Side-chain swaps in a nanobody against a DUF4387 protein

The target is a bacterial DUF4387 domain-containing protein.

Target sequence: MKKVYLKDIAKVLRSKNSGPFEMTLDIIFKNKEDYEKIKGLGIINEDLISRIYNIDREKIITFVYFDAANAIKITIPRLRPQGTVGETDMHAAQQHIPLMFVEVPWE

Starting nanobody sequence: EVQLVESGGGLVQPGRSLTLSCAASGSTLSGYLMGWYRQAPGKQRELVAAIVNDSTVYADSVKGRFTISRDNAKNSIYLQMNSLRPEDTALYYCARAQYTLSPNAYWGQGTQVTVSS

A model of the two together, with the target as the first chain:
């Protein structure tokens, strides 16, 4: 089975601040076919988010496969508030980078 | 314990090139998310480039000018910076994810790049 990185199949893969203590991750696919294929694989799920971001599943605020937009929308608490002393976040301005390198079986 | 040491920074004229190096000790870089980040005075730290194995991502501001690469035998990553501009002036940091795809990282101390006439 051939594997590709999520960044190479997504149209948009970004993070946004959704408040001082929350961030949102958006994954938007190029077309419905790609979106449905990803949805059917089930690899992008709450357990994956819990492992990558090291948070308990019950702390995930939103996890939605949004069919109308061919998108996955995820809201999680920030590991530390933006700009706090002692922040070790590798991707302080771009928290979606680890998600970009998730491998999925494709084709 | 993972230690990251950056080198290769300096003062250069606009339009010139520099190569930054980051040597790791205490653990392998292989399979981990690695990156170069920079912080200019009064600004937030920002991603410059990231790499996992042979797959790369670049900030829009450096695409076509900067190249990240990895040498597993030397346990090192590099940043080739071409066509340098004054806005590239910053402290450049190397980072390795604490887990293979963790947003948390081990950081080096940084190497200063100054682009000025």
């Amino acid at each position: 089975m051939k594997k590709v990185y999520l960044k190479d199949i997504a149209k948009v893969l970004r993070s946004k601040n959704s408040g001082p203590f929350e961030m949102t991750l958006d994954i938007i696919f190029k077309n419905k076919e790609d979106y449905e294929k990803i949805k059917g694989l089930g690899i992008i799920n709450e357990d994956l988010i819990s492992r990558i971001y090291n948070i308990d599943r019950e702390k995930i605020i939103t996890f939605v496969y949004f069919d109308a937009a061919n998108a996955i929308k995820i809201t999680i608490p920030r590991l530390r508030p933006q700009g706090t002393v002692g922040e070790t976040d590798m991707h302080a301005a771009q928290q979606h980078i680890p998600l970009m390198f998730v491998e999925v079986p494709w084709e | 314990e993972v230690q990251l040491v950056e080198s290769g920074g300096g003062l250069v004229q606009p339009g010139r090139s520099l190569t930054l190096s980051c040597a790791a000790s205490g653990s392998t870089l292989s399979g981990y998310l690695m990156g170069w980040y920079r912080q200019a005075p009064g600004k937030q730290r920002e991603l410059v480039a990231a790499i996992v194995n042979d797959s790369t991502v670049y900030a829009d501001s450096v695409k076509g000018r900067f190249t990240i690469s990895r040498d597993n035998a030397k346990n090192s990553i590099y940043l080739q910076m071409n066509s340098l501009r004054p806005e590239d002036t910053a402290l450049y940091y190397c980072a390795r994810a604490q887990y293979t795809l963790s947003p948390n990282a081990y950081w080096g101390q940084g190497t200063q790049v100054t682009v000025s006439s």

None of these binders has been made or tested, so every structure and every effect on binding is a prediction.

The first candidate carries Ser55→Gly in the binder's CDR2 loop, and predicted affinity increases sharply. Serine rests against target Tyr5 and Phe101 and hydrogen bonds to target Lys7. Glycine gives up those contacts and makes a backbone hydrogen bond to target Tyr5. Having no side chain, it probably lets the loop bend or approach more comfortably. This becomes the reference, the best design so far and the base for further swaps.

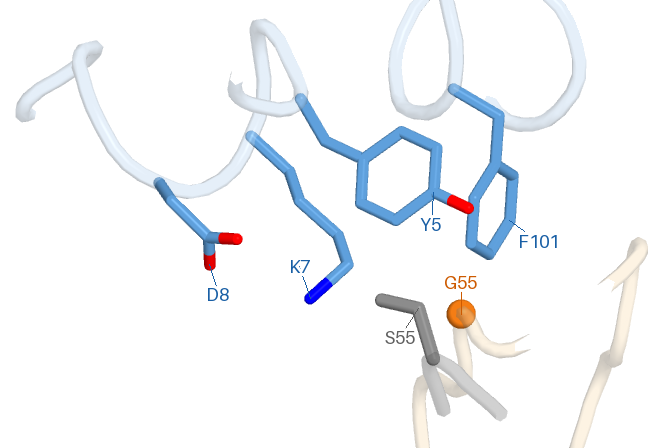
Ser55→Gly, with the old side chain in gray, the new residue in orange, and target Tyr5, Lys7, Asp8 and Phe101 in blue. Each close-up shows one of several predicted models, with close polar atoms joined by dashes; the description keeps to bonds found in a majority of the models.

With Ala50→Asp in CDR2, predicted affinity decreases steeply. Alanine only grazes target Ile97 and Phe101, and the aspartate version cannot be placed reliably on the target. A likely reason is the cost of stripping water from a charged group beside hydrophobic side chains. Ala50 stays.

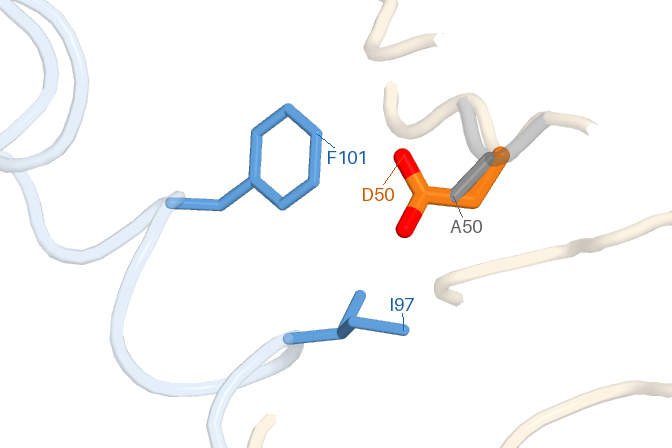
Ala50→Asp laid onto the reference pose, near target Ile97 and Phe101.

The next candidate combines Ser30→Arg in CDR1, Val52→Arg in CDR2 and Asn104→Phe in CDR3, and predicted affinity increases. Arg52 keeps valine's contact with target Phe101, while adding a hydrogen bond to that residue's backbone and a backbone hydrogen bond to target Tyr5, which Gly55 releases. Phe104 reaches target Ile97, where the reference's asparagine has no lasting contact, and binder Leu101 gains target Ile52 and Pro98. Position 30 has no stable partner before or after, so the other swaps are likelier contributors, though neither is isolated. All three enter the reference.

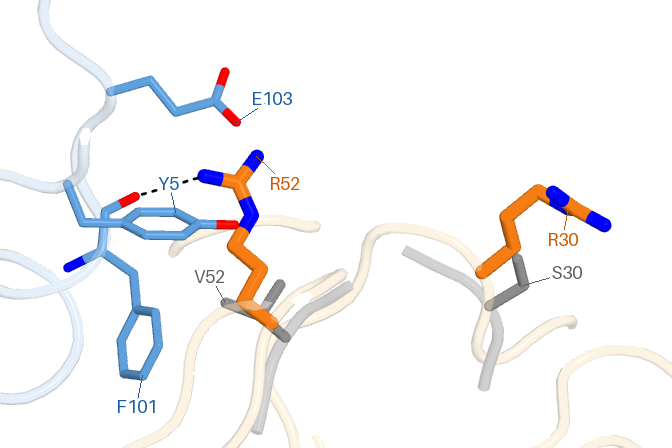
Val52→Arg and Ser30→Arg, shown with target Tyr5, Phe101 and Glu103.

Pairing Gly55→Leu with Leu101→Val in CDR3 decreases predicted affinity greatly. In the reference, Gly55 skims target Tyr5 and Phe101, while Leu101 spans target Ile52, Pro98, Phe101 and Val102. The candidate has no dependable pose. Leucine may crowd CDR2, or the shorter valine may leave a hydrophobic patch poorly covered. Neither is kept.

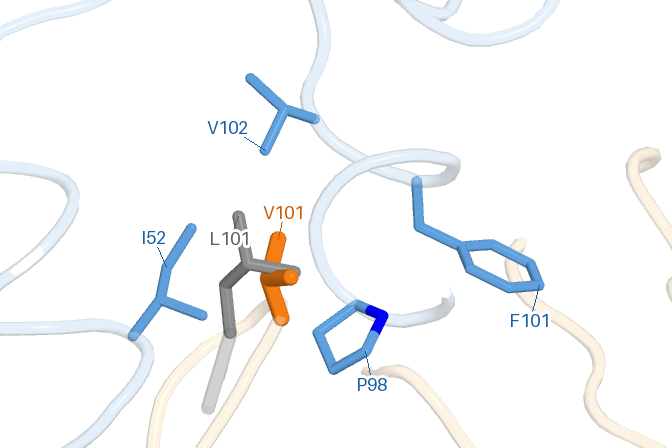
Leu101→Val among target Ile52, Pro98, Phe101 and Val102.

Ile51→Ser, Gly55→Ile and Pro103→Trp together bring a large decrease in predicted affinity. Ser51, like isoleucine, hardly meets target Phe101. In CDR3, Trp103 loses proline's contact with target Tyr53 but adds target Met90, Gln95 and a backbone hydrogen bond with target Ile52. Ile55 presses on target Tyr5 and Phe101, while binder Arg52 loses its hydrogen bonds to both. The added bulk may displace CDR2, although the swaps cannot be judged separately. The reference stands.

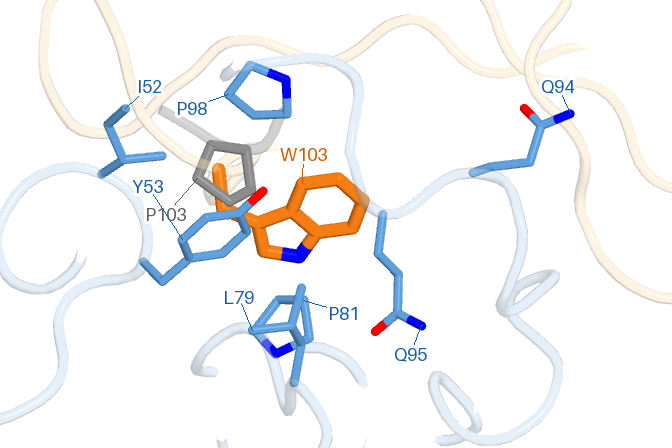
Pro103→Trp with target Ile52, Tyr53, Leu79, Pro81, Gln94, Gln95 and Pro98.

When Gly55→Leu is made alone, predicted affinity decreases sharply. Leucine lies against target Tyr5 and Phe101, but binder Arg52 again loses its hydrogen bonds to them, and binder Leu47 loses its backbone hydrogen bond to target Gln94. A large side chain here seems to act as a wedge, making contacts of its own while holding other residues away. Glycine remains.

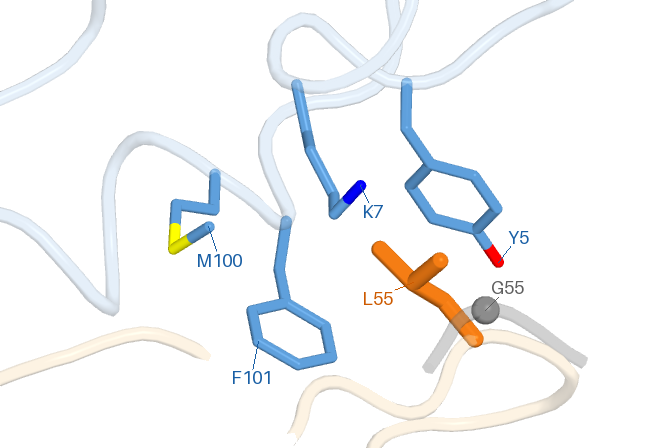
Gly55→Leu beside target Tyr5, Lys7, Met100 and Phe101.

For Ala50→Ile with Ser102→Thr, predicted affinity decreases by a wide margin. Ile50 adds target Ile97 to alanine's contact with target Phe101, and Thr102 in CDR3 settles against target Ile52, which serine only brushes. However, binder Leu47, Tyr99 and Pro103 lose their respective contacts with target Gln94, Asn54 and Leu79. The branched side chains may shift how the binder sits, and both are dropped.

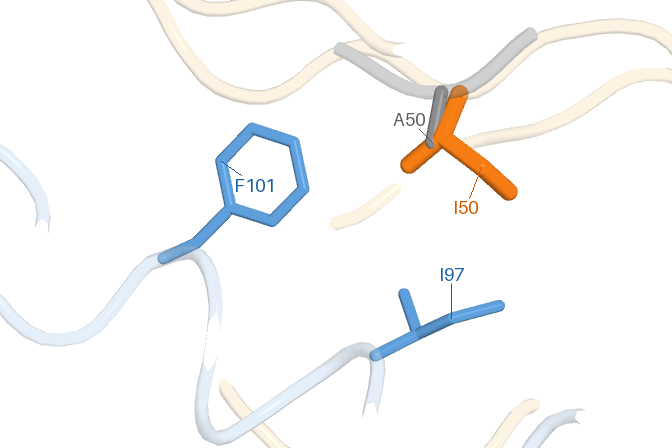
Ala50→Ile next to target Ile97 and Phe101.

Ala50→Tyr and Ile51→Leu change neighboring CDR2 residues, and predicted affinity decreases heavily. No trustworthy pose emerges. Since Ala50 already meets target Phe101 and Ile51 scarcely does, lack of room for the tyrosine ring is a plausible explanation. The reference is unchanged.

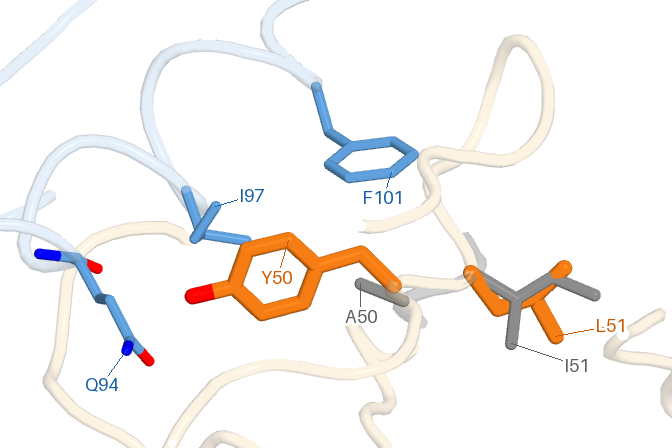
Ala50→Tyr and Ile51→Leu laid onto the reference pose, with target Gln94, Ile97 and Phe101.

Pro103→Ser leaves predicted affinity about the same. Proline's ring sits against target Tyr53, Leu79 and Pro98, whereas serine makes a backbone-to-backbone hydrogen bond with target Ile52. Unlike proline, serine has a backbone NH to donate, and the new bond may offset the lost packing. With no clear gain, the reference keeps proline.

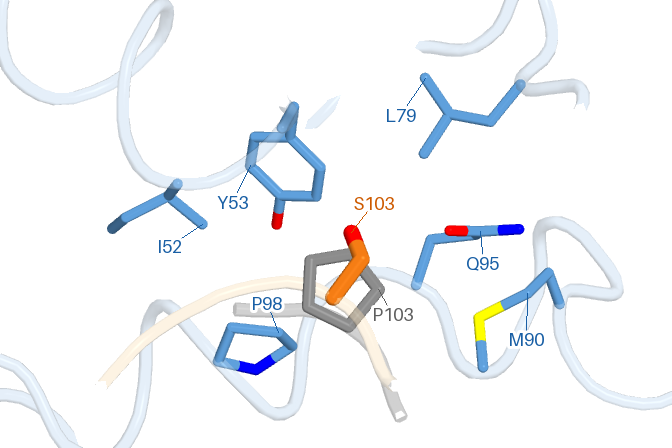
Pro103→Ser among target Ile52, Tyr53, Leu79, Met90, Gln95 and Pro98.

A candidate with Thr56→Trp, Ser102→Phe and Pro103→Val shows a steep decrease in predicted affinity. Position 56 in CDR2 retains its backbone hydrogen bond to target Lys7. Phe102 spreads over target Arg51, Ile52 and Asn54, while Val103 holds target Tyr53 and Leu79 but lets go of Pro98. Binder Tyr99 also leaves target Asn54, and binder Asp54 loses its hydrogen bond to target Tyr5. These mixed changes point to no single cause, and the swaps are discarded.

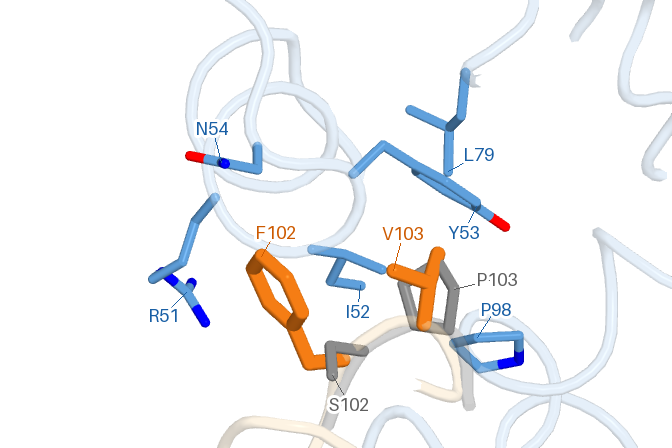
Pro103→Val and Ser102→Phe with target Arg51, Ile52, Tyr53, Asn54, Leu79 and Pro98.

With Asn53→Gly and Gly55→Ser in CDR2, predicted affinity decreases. Position 53 loses its faint contact with target Tyr5 and Glu103. Ser55 recovers its original packing against target Tyr5 and Phe101 and its hydrogen bond to target Lys7. The result fits the earlier preference for glycine at 55, though extra flexibility at 53 could contribute. Neither swap carries forward.

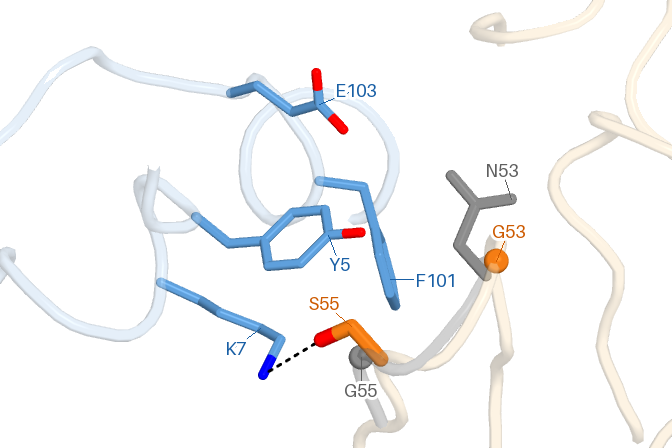
Gly55→Ser and Asn53→Gly near target Tyr5, Lys7, Phe101 and Glu103.

Combining Leu33→Phe in CDR1 with Thr56→Tyr decreases predicted affinity strongly. Both positions keep their partners: target Ile97, Pro98 and Phe101 for 33, and target Lys7 for 56. Elsewhere, binder Phe104 comes off target Ile97, and binder Leu47 loses its backbone hydrogen bond to target Gln94. The rings may disturb their surroundings while gaining nothing new, and the reference holds.

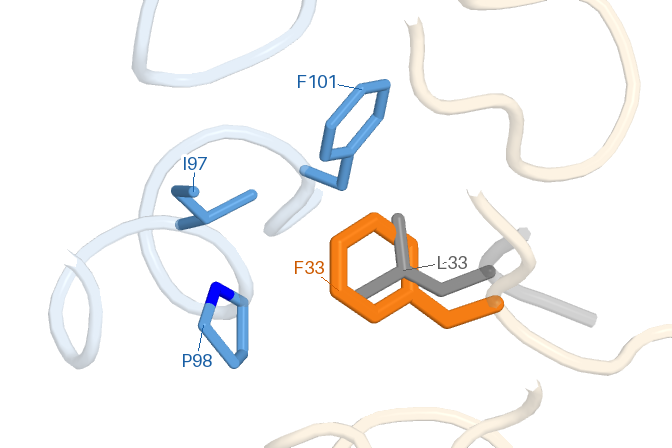
Leu33→Phe facing target Ile97, Pro98 and Phe101.

Next come Leu33→Tyr, Asn53→Phe and Thr56→Val, and predicted affinity decreases greatly. The pose is too uncertain for new contacts to be read. Tyrosine would bring bulk and a polar hydroxyl to leucine's place against target Ile97, Pro98 and Phe101, which could be costly, but the CDR2 swaps may share responsibility. None is retained.

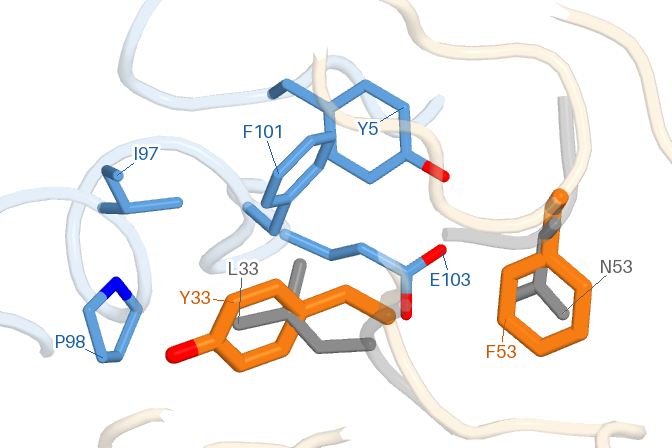
Leu33→Tyr and Asn53→Phe with target Tyr5, Ile97, Pro98, Phe101 and Glu103.

After Tyr99→Asp in CDR3, predicted affinity is essentially unchanged. Tyrosine leans on target Asn54, whereas aspartate finds no lasting partner, and binder Asp54 loses its hydrogen bond to target Tyr5. Those contacts appear to matter little, and the new charge can probably stay in water. Tyr99 remains in the reference.

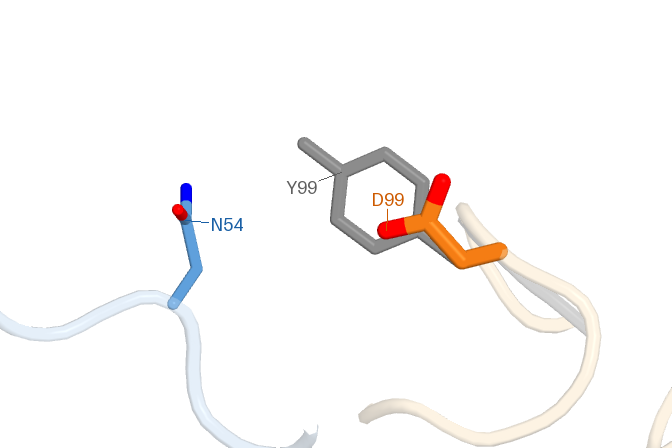
Tyr99→Asp near target Asn54.

Thr56→Asp and Leu101→Lys introduce opposite charges, and predicted affinity decreases sharply. No reliable complex is modelled. Lysine would put a charge where leucine covers target Ile52, Pro98, Phe101 and Val102, a likely mismatch, though an effect of aspartate near target Lys7 cannot be excluded. Both are set aside.

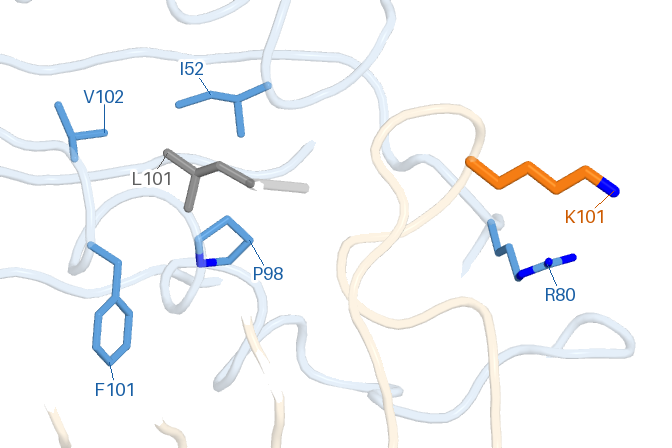
Leu101→Lys laid onto the reference pose, with target Ile52, Arg80, Pro98, Phe101 and Val102.

The candidate bearing Leu33→Phe, Arg52→Ile and Tyr99→Ser gives a large decrease in predicted affinity. Phe33 keeps leucine's partners, and Ser99 loses target Asn54. The new isoleucine still touches target Phe101 but lacks arginine's hydrogen bonds to it and to target Tyr5. Binder Ala50 and Thr56 also lose their holds on target Phe101 and Lys7, respectively, suggesting that CDR2 loosens more broadly. The reference stays as it is.

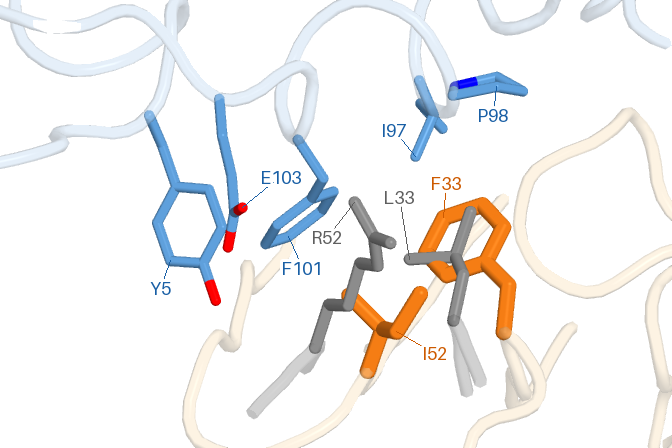
Leu33→Phe and Arg52→Ile beside target Tyr5, Ile97, Pro98, Phe101 and Glu103.

With Arg52→Tyr and Tyr99→His, predicted affinity increases. Tyr52 gives up arginine's hydrogen bond to target Phe101 but keeps the backbone bond to target Tyr5 and nestles against both aromatic residues. Binder Gly55 regains its own backbone bond to target Tyr5. Position 99 trades target Asn54 for Ile52, while binder Leu101 leaves that isoleucine and binder Phe104 leaves target Ile97. Aromatic packing at 52 is a reasonable explanation, though histidine may also help. Both swaps join the reference.

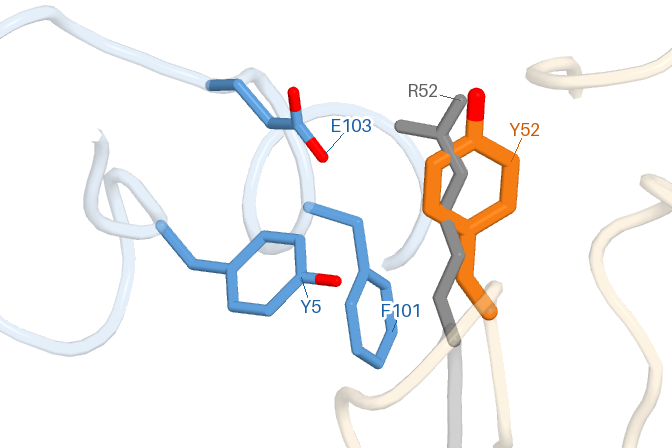
Arg52→Tyr with target Tyr5, Phe101 and Glu103.

Making Tyr52→His, Pro103→Val and Ala105→Leu decreases predicted affinity. His52 adds a hydrogen bond to target Tyr5 but no longer packs against it. Val103 exchanges packing against target Ile52 for a backbone hydrogen bond and gains target Gln95, while position 105 remains without a regular partner. Binder Asp54 loses its bond to target Tyr5, and binder Leu101 loses target Pro98. The new polar contacts may not repay the lost packing, and the swaps are not kept.

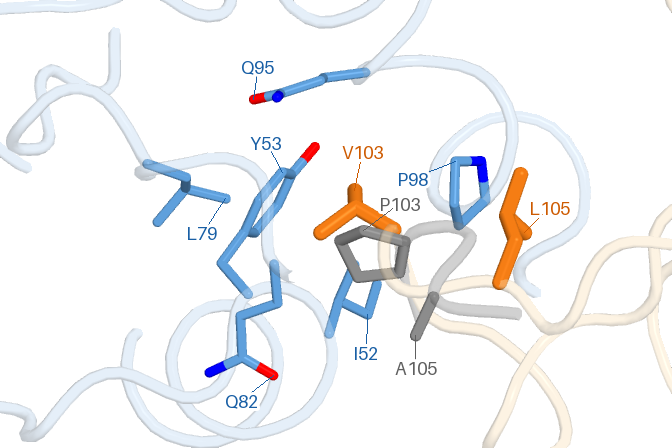
Pro103→Val and Ala105→Leu with target Ile52, Tyr53, Leu79, Gln82, Gln95 and Pro98.

The best design overall differs from the start by Ser30→Arg, Val52→Tyr, Ser55→Gly, Tyr99→His and Asn104→Phe. Its predicted affinity is far higher, and its interface is modelled with confidence.

Final sequence: EVQLVESGGGLVQPGRSLTLSCAASGSTLRGYLMGWYRQAPGKQRELVAAIYNDGTVYADSVKGRFTISRDNAKNSIYLQMNSLRPEDTALYYCARAQHTLSPFAYWGQGTQVTVSS

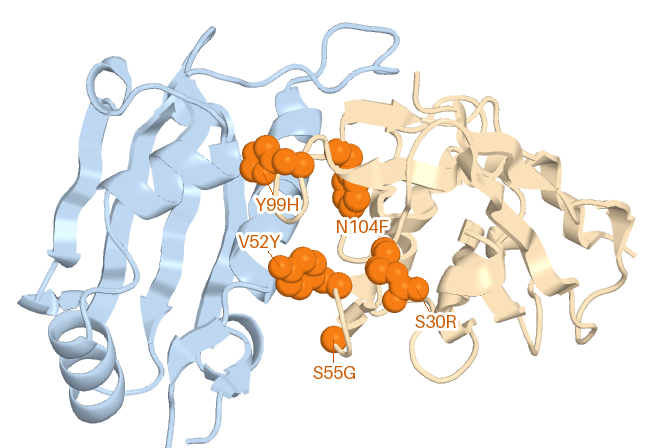
The whole final complex, with the target pale blue, the binder pale orange and side chains that differ from the start as orange spheres.

The predictions favor a binder that covers the hydrophobic helical patch around target Ile97, Pro98 and Phe101 with nonpolar side chains of modest size. Binder Leu33, Leu47, Ala50, Val57 and Leu101 do this job. Beside them, the favored CDR2 has tyrosine at 52 against target Tyr5 and Phe101, glycine at 55, and backbone hydrogen bonds from positions 52, 55 and 56 to target Tyr5 and Lys7. In CDR3, His99 and Pro103 meet target Ile52, but these positions look more forgiving, since aspartate at 99 and serine at 103 are each about neutral in an earlier reference.

The clearest things to avoid, each shown by a lone swap, are aspartate at binder position 50 and serine or leucine at 55. Larger residues at 50, aromatic rings at 33, valine or lysine at 101, and replacements for Thr56 or Ser102 also accompany lower predicted affinity, though they appear only in combinations. Added bulk often gains a local contact while others disappear, so the predictions favor side chains that fit the available space and let CDR2 keep its hydrogen bonds to the target.